# Side-chain swaps in a minibinder against a SnoaL-like protein

The target is a SnoaL-like protein from Actinomycetospora.

Target sequence: MRTPTETMTAYFEGWQRHDAESLRDVLADDVVFDGPMGHVEGVDDNVKSLHGLLSIVTDVTIRQVFADGPDVCTIYDLHTTETDAPMLTVNWAHVVEGRARTIRAIFDPRPLVG

Starting binder sequence: GVYEKLVKTAARAIDPEDLEKFKARARKFLARIDARPPNEEELRREFNAFFRDVMKAISPAFRQQIFLARPRLFREVRAYVRARQ

Here is the predicted structure of the unmutated complex.
Amino acid sequence: MRTPTETMTAYFEGWQRHDAESLRDVLADDVVFDGPMGHVEGVDDNVKSLHGLLSIVTDVTIRQVFADGPDVCTIYDLHTTETDAPMLTVNWAHVVEGRARTIRAIFDPRPLVG
Amino acid sequence: GVYEKLVKTAARAIDPEDLEKFKARARKFLARIDARPPNEEELRREFNAFFRDVMKAISPAFRQQIFLARPRLFREVRAYVRARQ
């Protein structure tokens, strides 16, 4: 079974490939995503959300990864067709049995509002 | 026109079902803007209300994606209003 770090490496590789369906294998059936403007429950809705998100993402550049047992924090720059500058983002995932059970995205939303 | 630009931007971020909800609110918002052209402060307030209505209406799965598109949506509306000055 994948370690937590291996799980999240596969997660971001799927982002870099723009392959939302492959992420179904990396997410728990009951995965919960939380971000500044969104909360998404369940793998089906999360994969659906990722299809939409990956249609506007142009690049993900990983700066650093920290792991402590089941918890993995990935710090990255998010590039999108909709924003002028990359957004520094933290993905905090809790991994259970090789699948992300919870994911929290953290970024400064102020550039997006004005 | 500006309506078509807004719809094109939203369509990249949200699915067709939610896009119809966006369209309805965008039409109402633009009708208000056209009837009573706002200054910069009023536009920001009116846009914030419109965008909040969109966020409430669409599926949770697409809220972050449409939020990422917010700056482009606002720029498109602001350019439209400024062109009418």
């Amino acid at each position: 079974m994948r370690t937590p770090t291996e799980t999240m490496t596969a997660y971001f590789e799927g982002w870099q490939r723009h392959d939302a369906e492959s992420l179904r294998d990396v997410l728990a059936d009951d995965v919960v995503f939380d971000g500044p403007m969104g909360h998404v429950e369940g793998v089906d809705d999360n994969v659906k959300s990722l299809h939409g998100l990956l249609s506007i993402v142009t690049d993900v550049t990983i700066r650093q990864v920290f792991a402590d047992g089941p918890d993995v924090c990935t710090i990255y720059d998010l590039h999108t067709t909709e924003t002028d500058a990359p957004m520094l983002t933290v993905n905090w995932a809790h991994v259970v049995e090789g699948r992300a059970r919870t994911i929290r995205a953290i970024f400064d939303p102020r550039p997006l509002v004005g | 026109g500006v309506y078509e630009k807004l719809v094109k931007t939203a369509a990249r971020a949200i699915d067709p079902e939610d896009l119809e909800k966006f369209k309805a609110r965008a039409r109402k918002f633009l009708a208000r803007i056209d009837a009573r052209p706002p200054n910069e402060e009023e536009l920001r307030r009116e846009f914030n209300a419109f965008f909040r209505d969109v966020m409430k209406a669409i599926s949770p799965a697409f809220r972050q994606q449409i939020f990422l598109a917010r700056p482009r949506l606002f720029r498109e509306v602001r350019a439209y209003v400024r062109a009418r000055q």

All structures and binding outcomes here are computed predictions, not measurements.

## Helix 4 and the neighbouring edge of helix 1

The first variant combines F67Y, L68F and A69V in binder helix 4. Originally, Phe67 touches target Met37, Pro109, Leu112 and Val113; Leu68 touches Ile56, Met87 and Leu112; and Ala69 touches Glu82. The variant comes out ahead in the prediction and becomes the incumbent. Phe68 reaches target Leu53, Leu78, Thr80, Met87 and Leu112, Val69 adds Ile56, and Tyr67 keeps only Met37 and Val113. Fuller packing of a hydrophobic pocket may explain the joint gain.

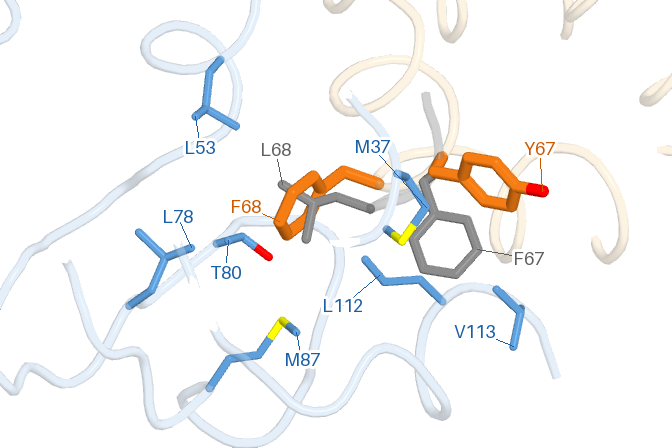
L68F and F67Y near target Met37, Leu53, Met87 and Leu112, with old side chains gray, new ones orange and target residues blue. The close-ups each come from a single predicted structure, whose polar contacts are dashed; the discussion ignores those that don't recur across predictions.

Next come R12H, P60F and R72K. Binder Arg12 and Arg72 both bond to target Thr81 and Glu82, Arg12 also bonds to Ser55, and Pro60 grazes His39 and Val40. In the prediction, this variant comes out behind. The binder sits differently, with His12 making a backbone hydrogen bond to target Lys48, Phe60 against Pro36, Met37 and Gly38, and Lys72 disengaged. Losing the salt bridges to Glu82 plausibly contributes.

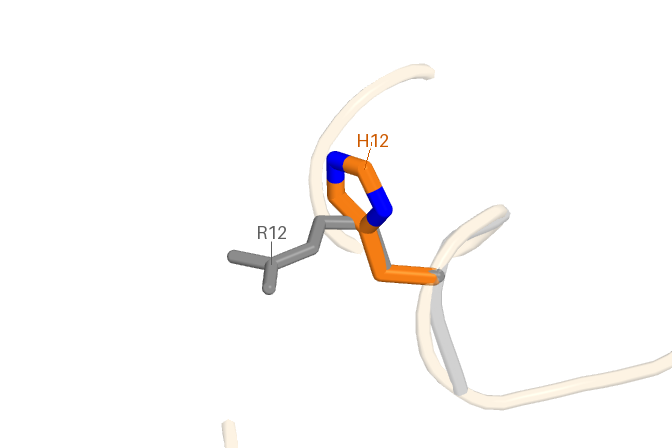
R12H, with the old binder superimposed on the new pose.

V69A alone trims the binder valine lying against target Ile56 and Glu82. It comes out far behind in the prediction, and no reliable binding arrangement emerges. The branched side chain probably supplies packing that alanine cannot, at least alongside Tyr67 and Phe68.

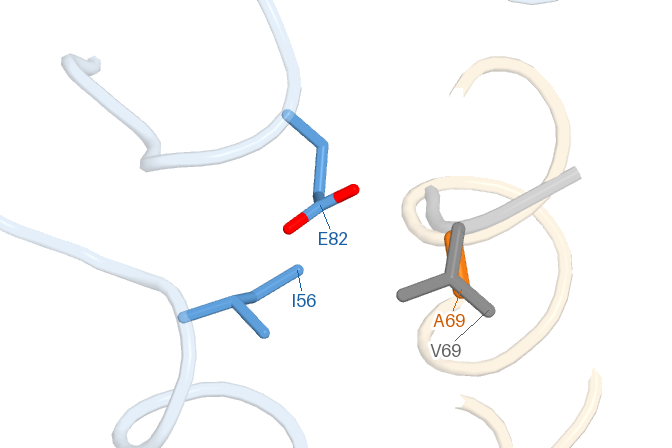
V69A beside target Ile56 and Glu82.

In binder helix 1, A13L enlarges an alanine that only brushes target Gly52 and Ile56. The swap comes out ahead in the prediction and is carried forward. Leu13 rests on Gly52, although binder Arg12 loses its hydrogen bonds to target Ser55 and Thr81. Glycine leaves a hollow on a helix surface, which leucine likely covers better than alanine.

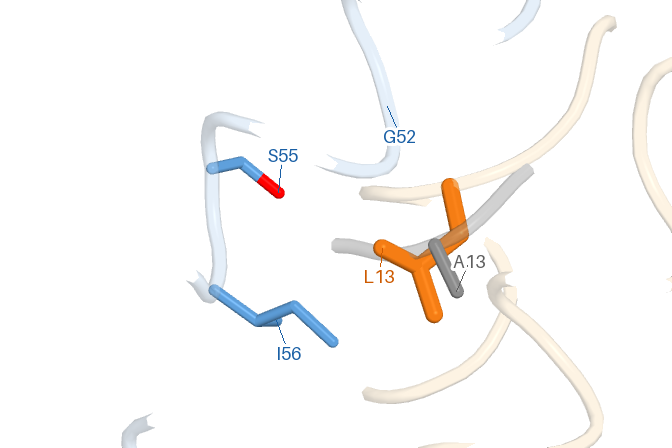
A13L beside target Gly52, Ser55 and Ile56.

L13A, R44E and R70P arrive together. Binder Leu13 covers target Gly52, Arg44 has no lasting contact, and Arg70 lies against Val113 and hydrogen-bonds to its backbone. The prediction puts this variant far behind, without a dependable placement on the target. Besides undoing the gain at position 13, it introduces a proline, which lacks an amide hydrogen and could distort helix 4.

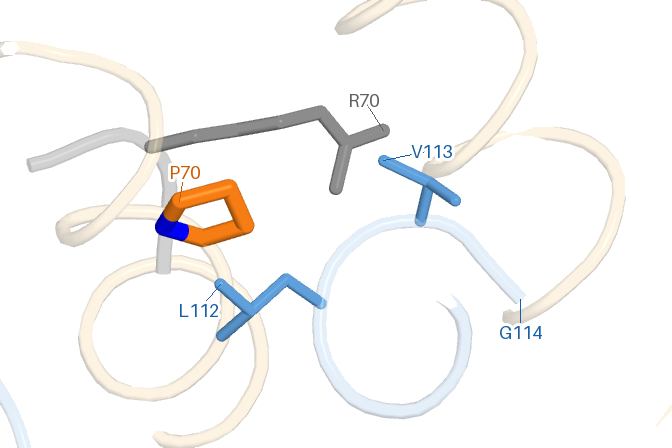
R70P near target Leu112, Val113 and Gly114.

## The target helix around Ser49 and Gly52

Another variant joins E40D and E41D, at binder positions without stable target contacts, to Q65F. Binder Gln65 hydrogen-bonds to the side chain and backbone of target Ser49 and touches Leu53. The combination comes out behind in the prediction. Phe65 lies over Ser49, Gly52 and Leu53, perhaps without repaying the lost hydrogen bonds. Aspartate also favors helices less than glutamate, so helix 3 may suffer.

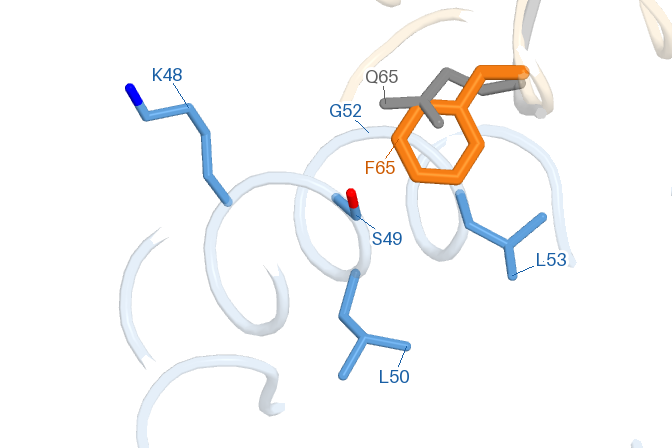
Q65F facing target Ser49, Gly52 and Leu53.

P37N and Q65I change a binder loop proline with no regular target partner and the same glutamine bonded to target Ser49. This pair comes out ahead in the prediction, giving a new incumbent. Asn37 stays uninvolved, while Ile65 covers target Ser49, Gly52 and Leu53. Binder Gln64 gains contacts with target Gly35 and Phe107 and a hydrogen bond to the Met37 backbone. Isoleucine touches the same residues as phenylalanine, so its more compact shape may be what lets the helix settle.

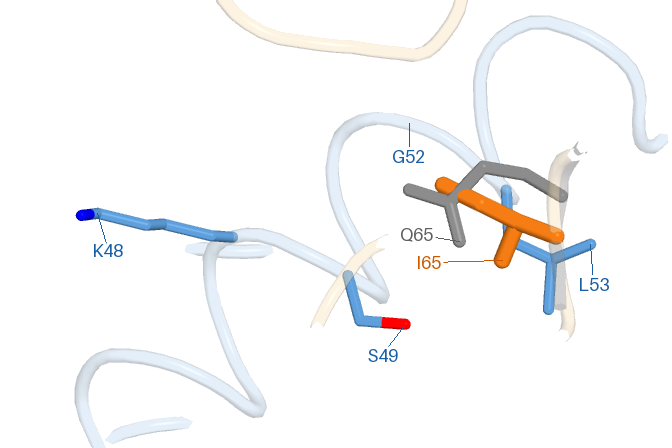
Q65I facing target Ser49, Gly52 and Leu53.

P60L, A61H and I65Y alter the start of binder helix 4. Pro60 skims target His39 and Val40, Ala61 touches Asp45 and makes a backbone hydrogen bond to Ser49, and Ile65 covers Ser49, Gly52 and Leu53. The result comes out far behind in the prediction. No convincing complex forms, so contacts cannot explain it, though rings at 61 and 65 could crowd the target helix.

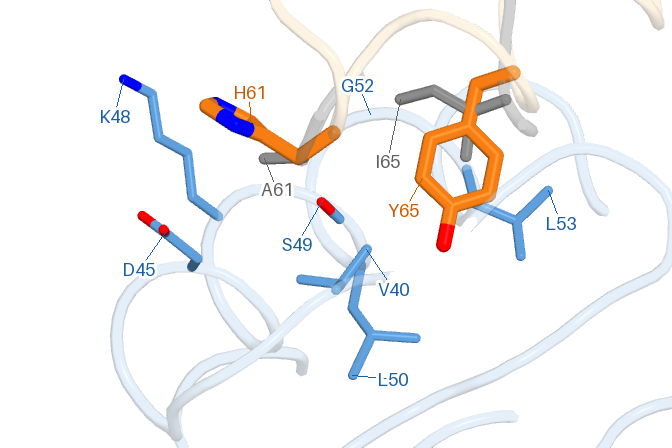
A61H and I65Y near target Asp45, Ser49, Gly52 and Leu53.

## The flanks at target Lys48, Met37 and Val113

F62D and R70V replace the binder ring resting on target Lys48 and the arginine bonded to the Val113 backbone. Together they come out far behind in the prediction. Asp62 scarcely reaches Lys48 despite its opposite charge, Val70 meets Leu112 instead of Val113, and binder Ala61 loses its bond to target Ser49. Packing along the lysine's hydrocarbon stem may matter more than matching its charge, and valine's side chain cannot donate a hydrogen bond.

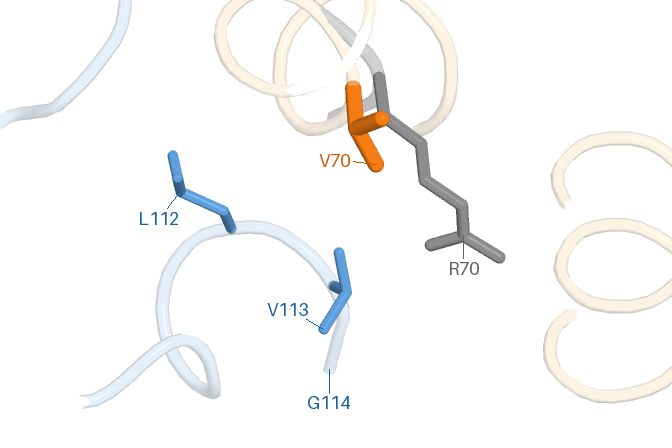
R70V near target Leu112, Val113 and Gly114.

With F62I and Y67T, the swaps fall on binder Phe62, against target Lys48, and Tyr67, against Met37 and Val113. The variant comes out behind the incumbent in the prediction. Ile62 retains Lys48, but Thr67 keeps only Met37, and binder Gln64 loses its hydrogen bond to that residue. Threonine is probably too short to span the patch.

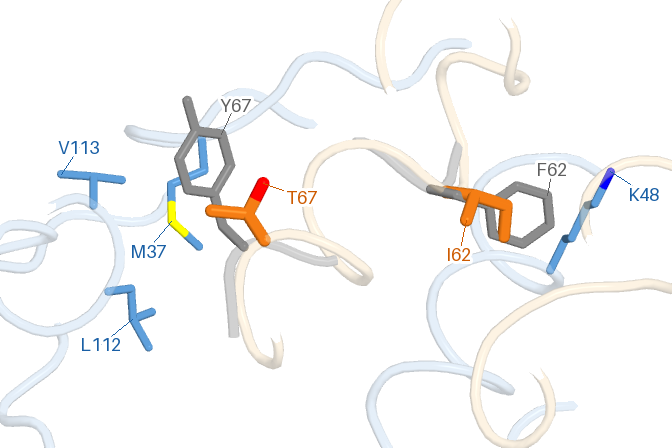
Y67T and F62I with target Met37, Lys48 and Val113.

Y67A by itself removes the binder ring between target Met37 and Val113. In the prediction it comes out behind. Ala67 touches only Met37, and binder Gln64 loses target Gly35 and the Met37 backbone bond. This suggests that a large side chain here both bridges to Val113 and steadies nearby contacts.

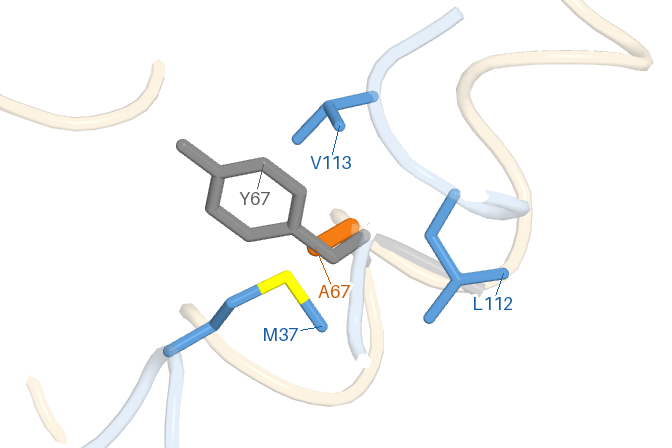
Y67A with target Met37, Leu112 and Val113.

## Backbone contacts and the surface around target Phe107 and Leu53

R12M and A61G affect binder residues that make backbone hydrogen bonds to target Ser55 and Ser49, respectively, the former bond being present again in this incumbent. Ala61 also touches target Asp45. The pair comes out behind in the prediction. Both bonds survive, but the Asp45 contact disappears and binder Gln64 loses its Met37 bond. Glycine's flexibility may loosen helix 4, although removing the arginine's charge could also matter.

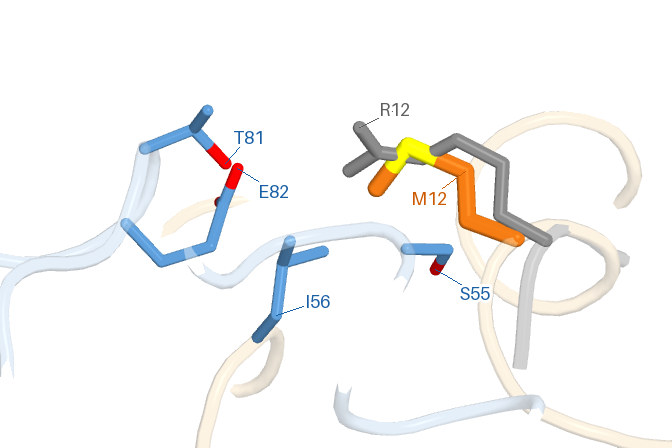
R12M near target Ser55, Ile56, Thr81 and Glu82.

The next variant carries Q64M, Y67F and F68L. Binder Gln64 touches target Phe33, Gly35, Met37 and Phe107; Tyr67 spans Met37 and Val113; and Phe68 sits among Leu53, Ile56, Leu78, Thr80, Met87 and Leu112. It comes out behind in the prediction. Met64 meets target Met37, Leu53 and Phe107 without a hydrogen bond, and Phe67 adds Phe107, Pro109 and Leu112, but Leu68 keeps only Ile56 and Met87. Broader coverage at 67 seemingly fails to offset an emptier pocket.

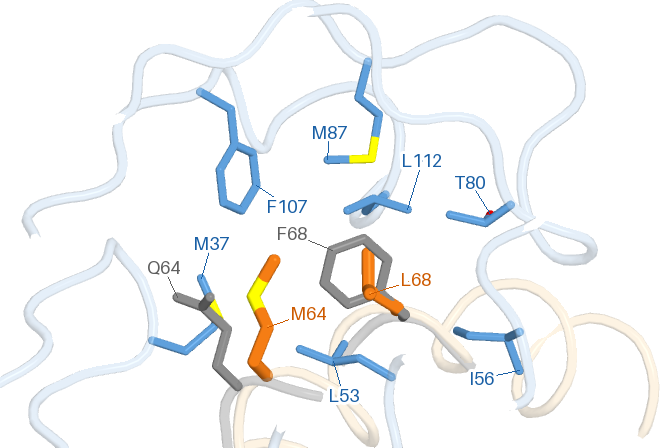
F68L and Q64M among target Met37, Leu53, Ile56, Met87 and Phe107.

Q64N shortens the binder glutamine that bonds to the target Met37 backbone and touches Phe33, Gly35 and Phe107. It comes out about level in the prediction, and the incumbent stays. Asn64 still touches Met37 and now hydrogen-bonds to target Ser49. The alternative bond may compensate, suggesting that glutamine's particular contacts are dispensable.

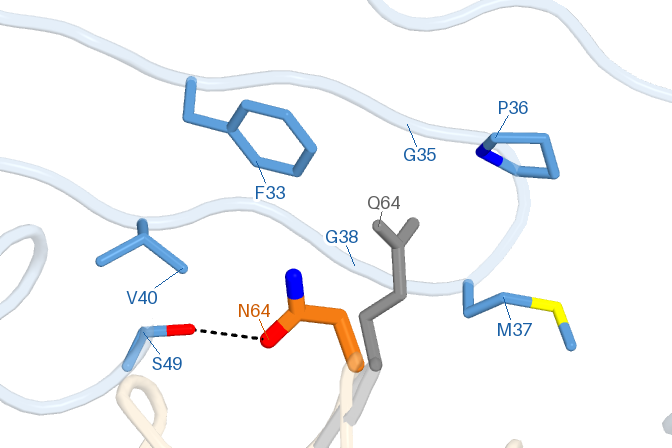
Q64N near target Phe33, Gly35, Met37 and Ser49.

R12F and F68V exchange the binder arginine bonded to target Ser55 and the ring seated in the pocket by Leu78 and Met87. This variant comes out far behind in the prediction. Phe12 hardly meets Ser55, while Val68 touches target Ile56, Glu82 and Leu112 but loses Leu53, Leu78, Thr80 and Met87. An underfilled pocket is a likely cause, though the swaps are not separated.

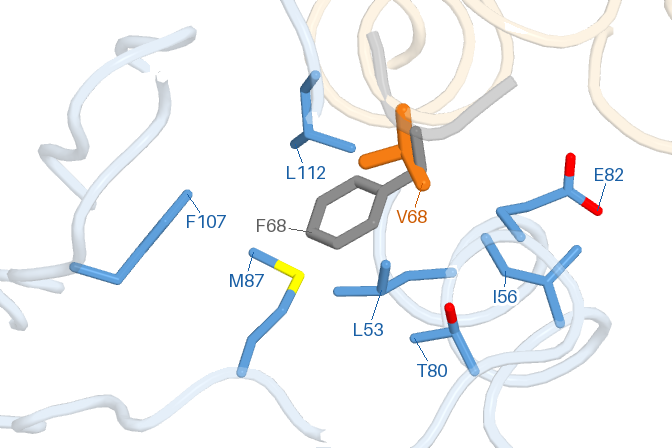
F68V among target Leu53, Ile56, Thr80, Met87 and Leu112.

T9V and I65F change a binder threonine with no persistent contact and the isoleucine over target Ser49, Gly52 and Leu53. The prediction places the variant far behind. Val9 remains unengaged and Phe65 keeps isoleucine's partners, but binder Gln64 loses target Gly35, Phe107 and the Met37 bond. As with the other aromatic swaps at 65, excess bulk may prevent close seating.

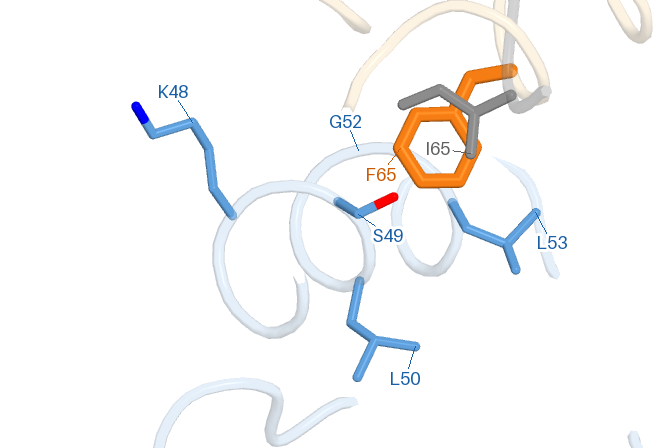
I65F facing target Ser49, Gly52 and Leu53.

## The whole interface

The best design is the incumbent established by P37N and Q65I, which also carries A13L, F67Y, L68F and A69V. It comes out far ahead of the start in the prediction, with a confidently modelled interface.

Final binder sequence: GVYEKLVKTAARLIDPEDLEKFKARARKFLARIDARNPNEEELRREFNAFFRDVMKAISPAFRQIIYFVRPRLFREVRAYVRARQ

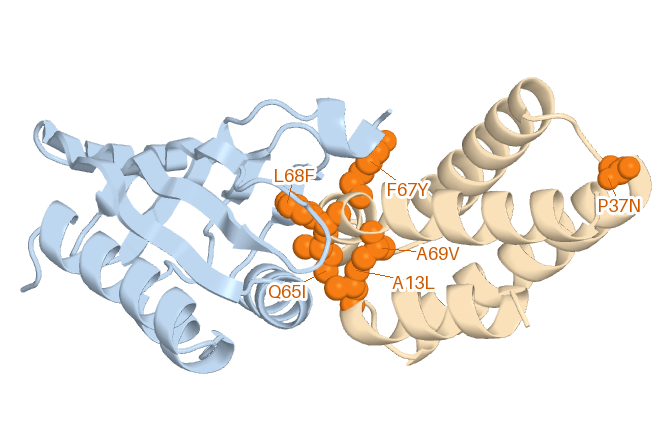
The final complex, with the target pale blue, the binder pale orange and side chains that differ from the start as orange spheres.

The predictions favor an interface carried by binder helix 4 with support from helix 1. Single swaps give the clearest evidence: Val69 by target Glu82, Tyr67 across Met37 and Val113, and Leu13 over Gly52 are each preferred to alanine. Binder position 64 accepts either glutamine or asparagine.

Combined swaps point, less certainly, to an aromatic Phe68 in the target's hydrophobic pocket, a compact Ile65 and small Ala61 against the target helix, and Phe62 along target Lys48. They also favor keeping the binder's arginines: Arg12 by target Ser55, Arg70 at the Val113 backbone and Arg72 paired with Glu82.

The predictions disfavor variants with rings at binder positions 61 or 65, smaller side chains at 67 to 69, aspartate at 62, glycine at 61 or proline at 70. Overall, they favor bulk where the target offers a pocket and compact side chains where the helices meet closely.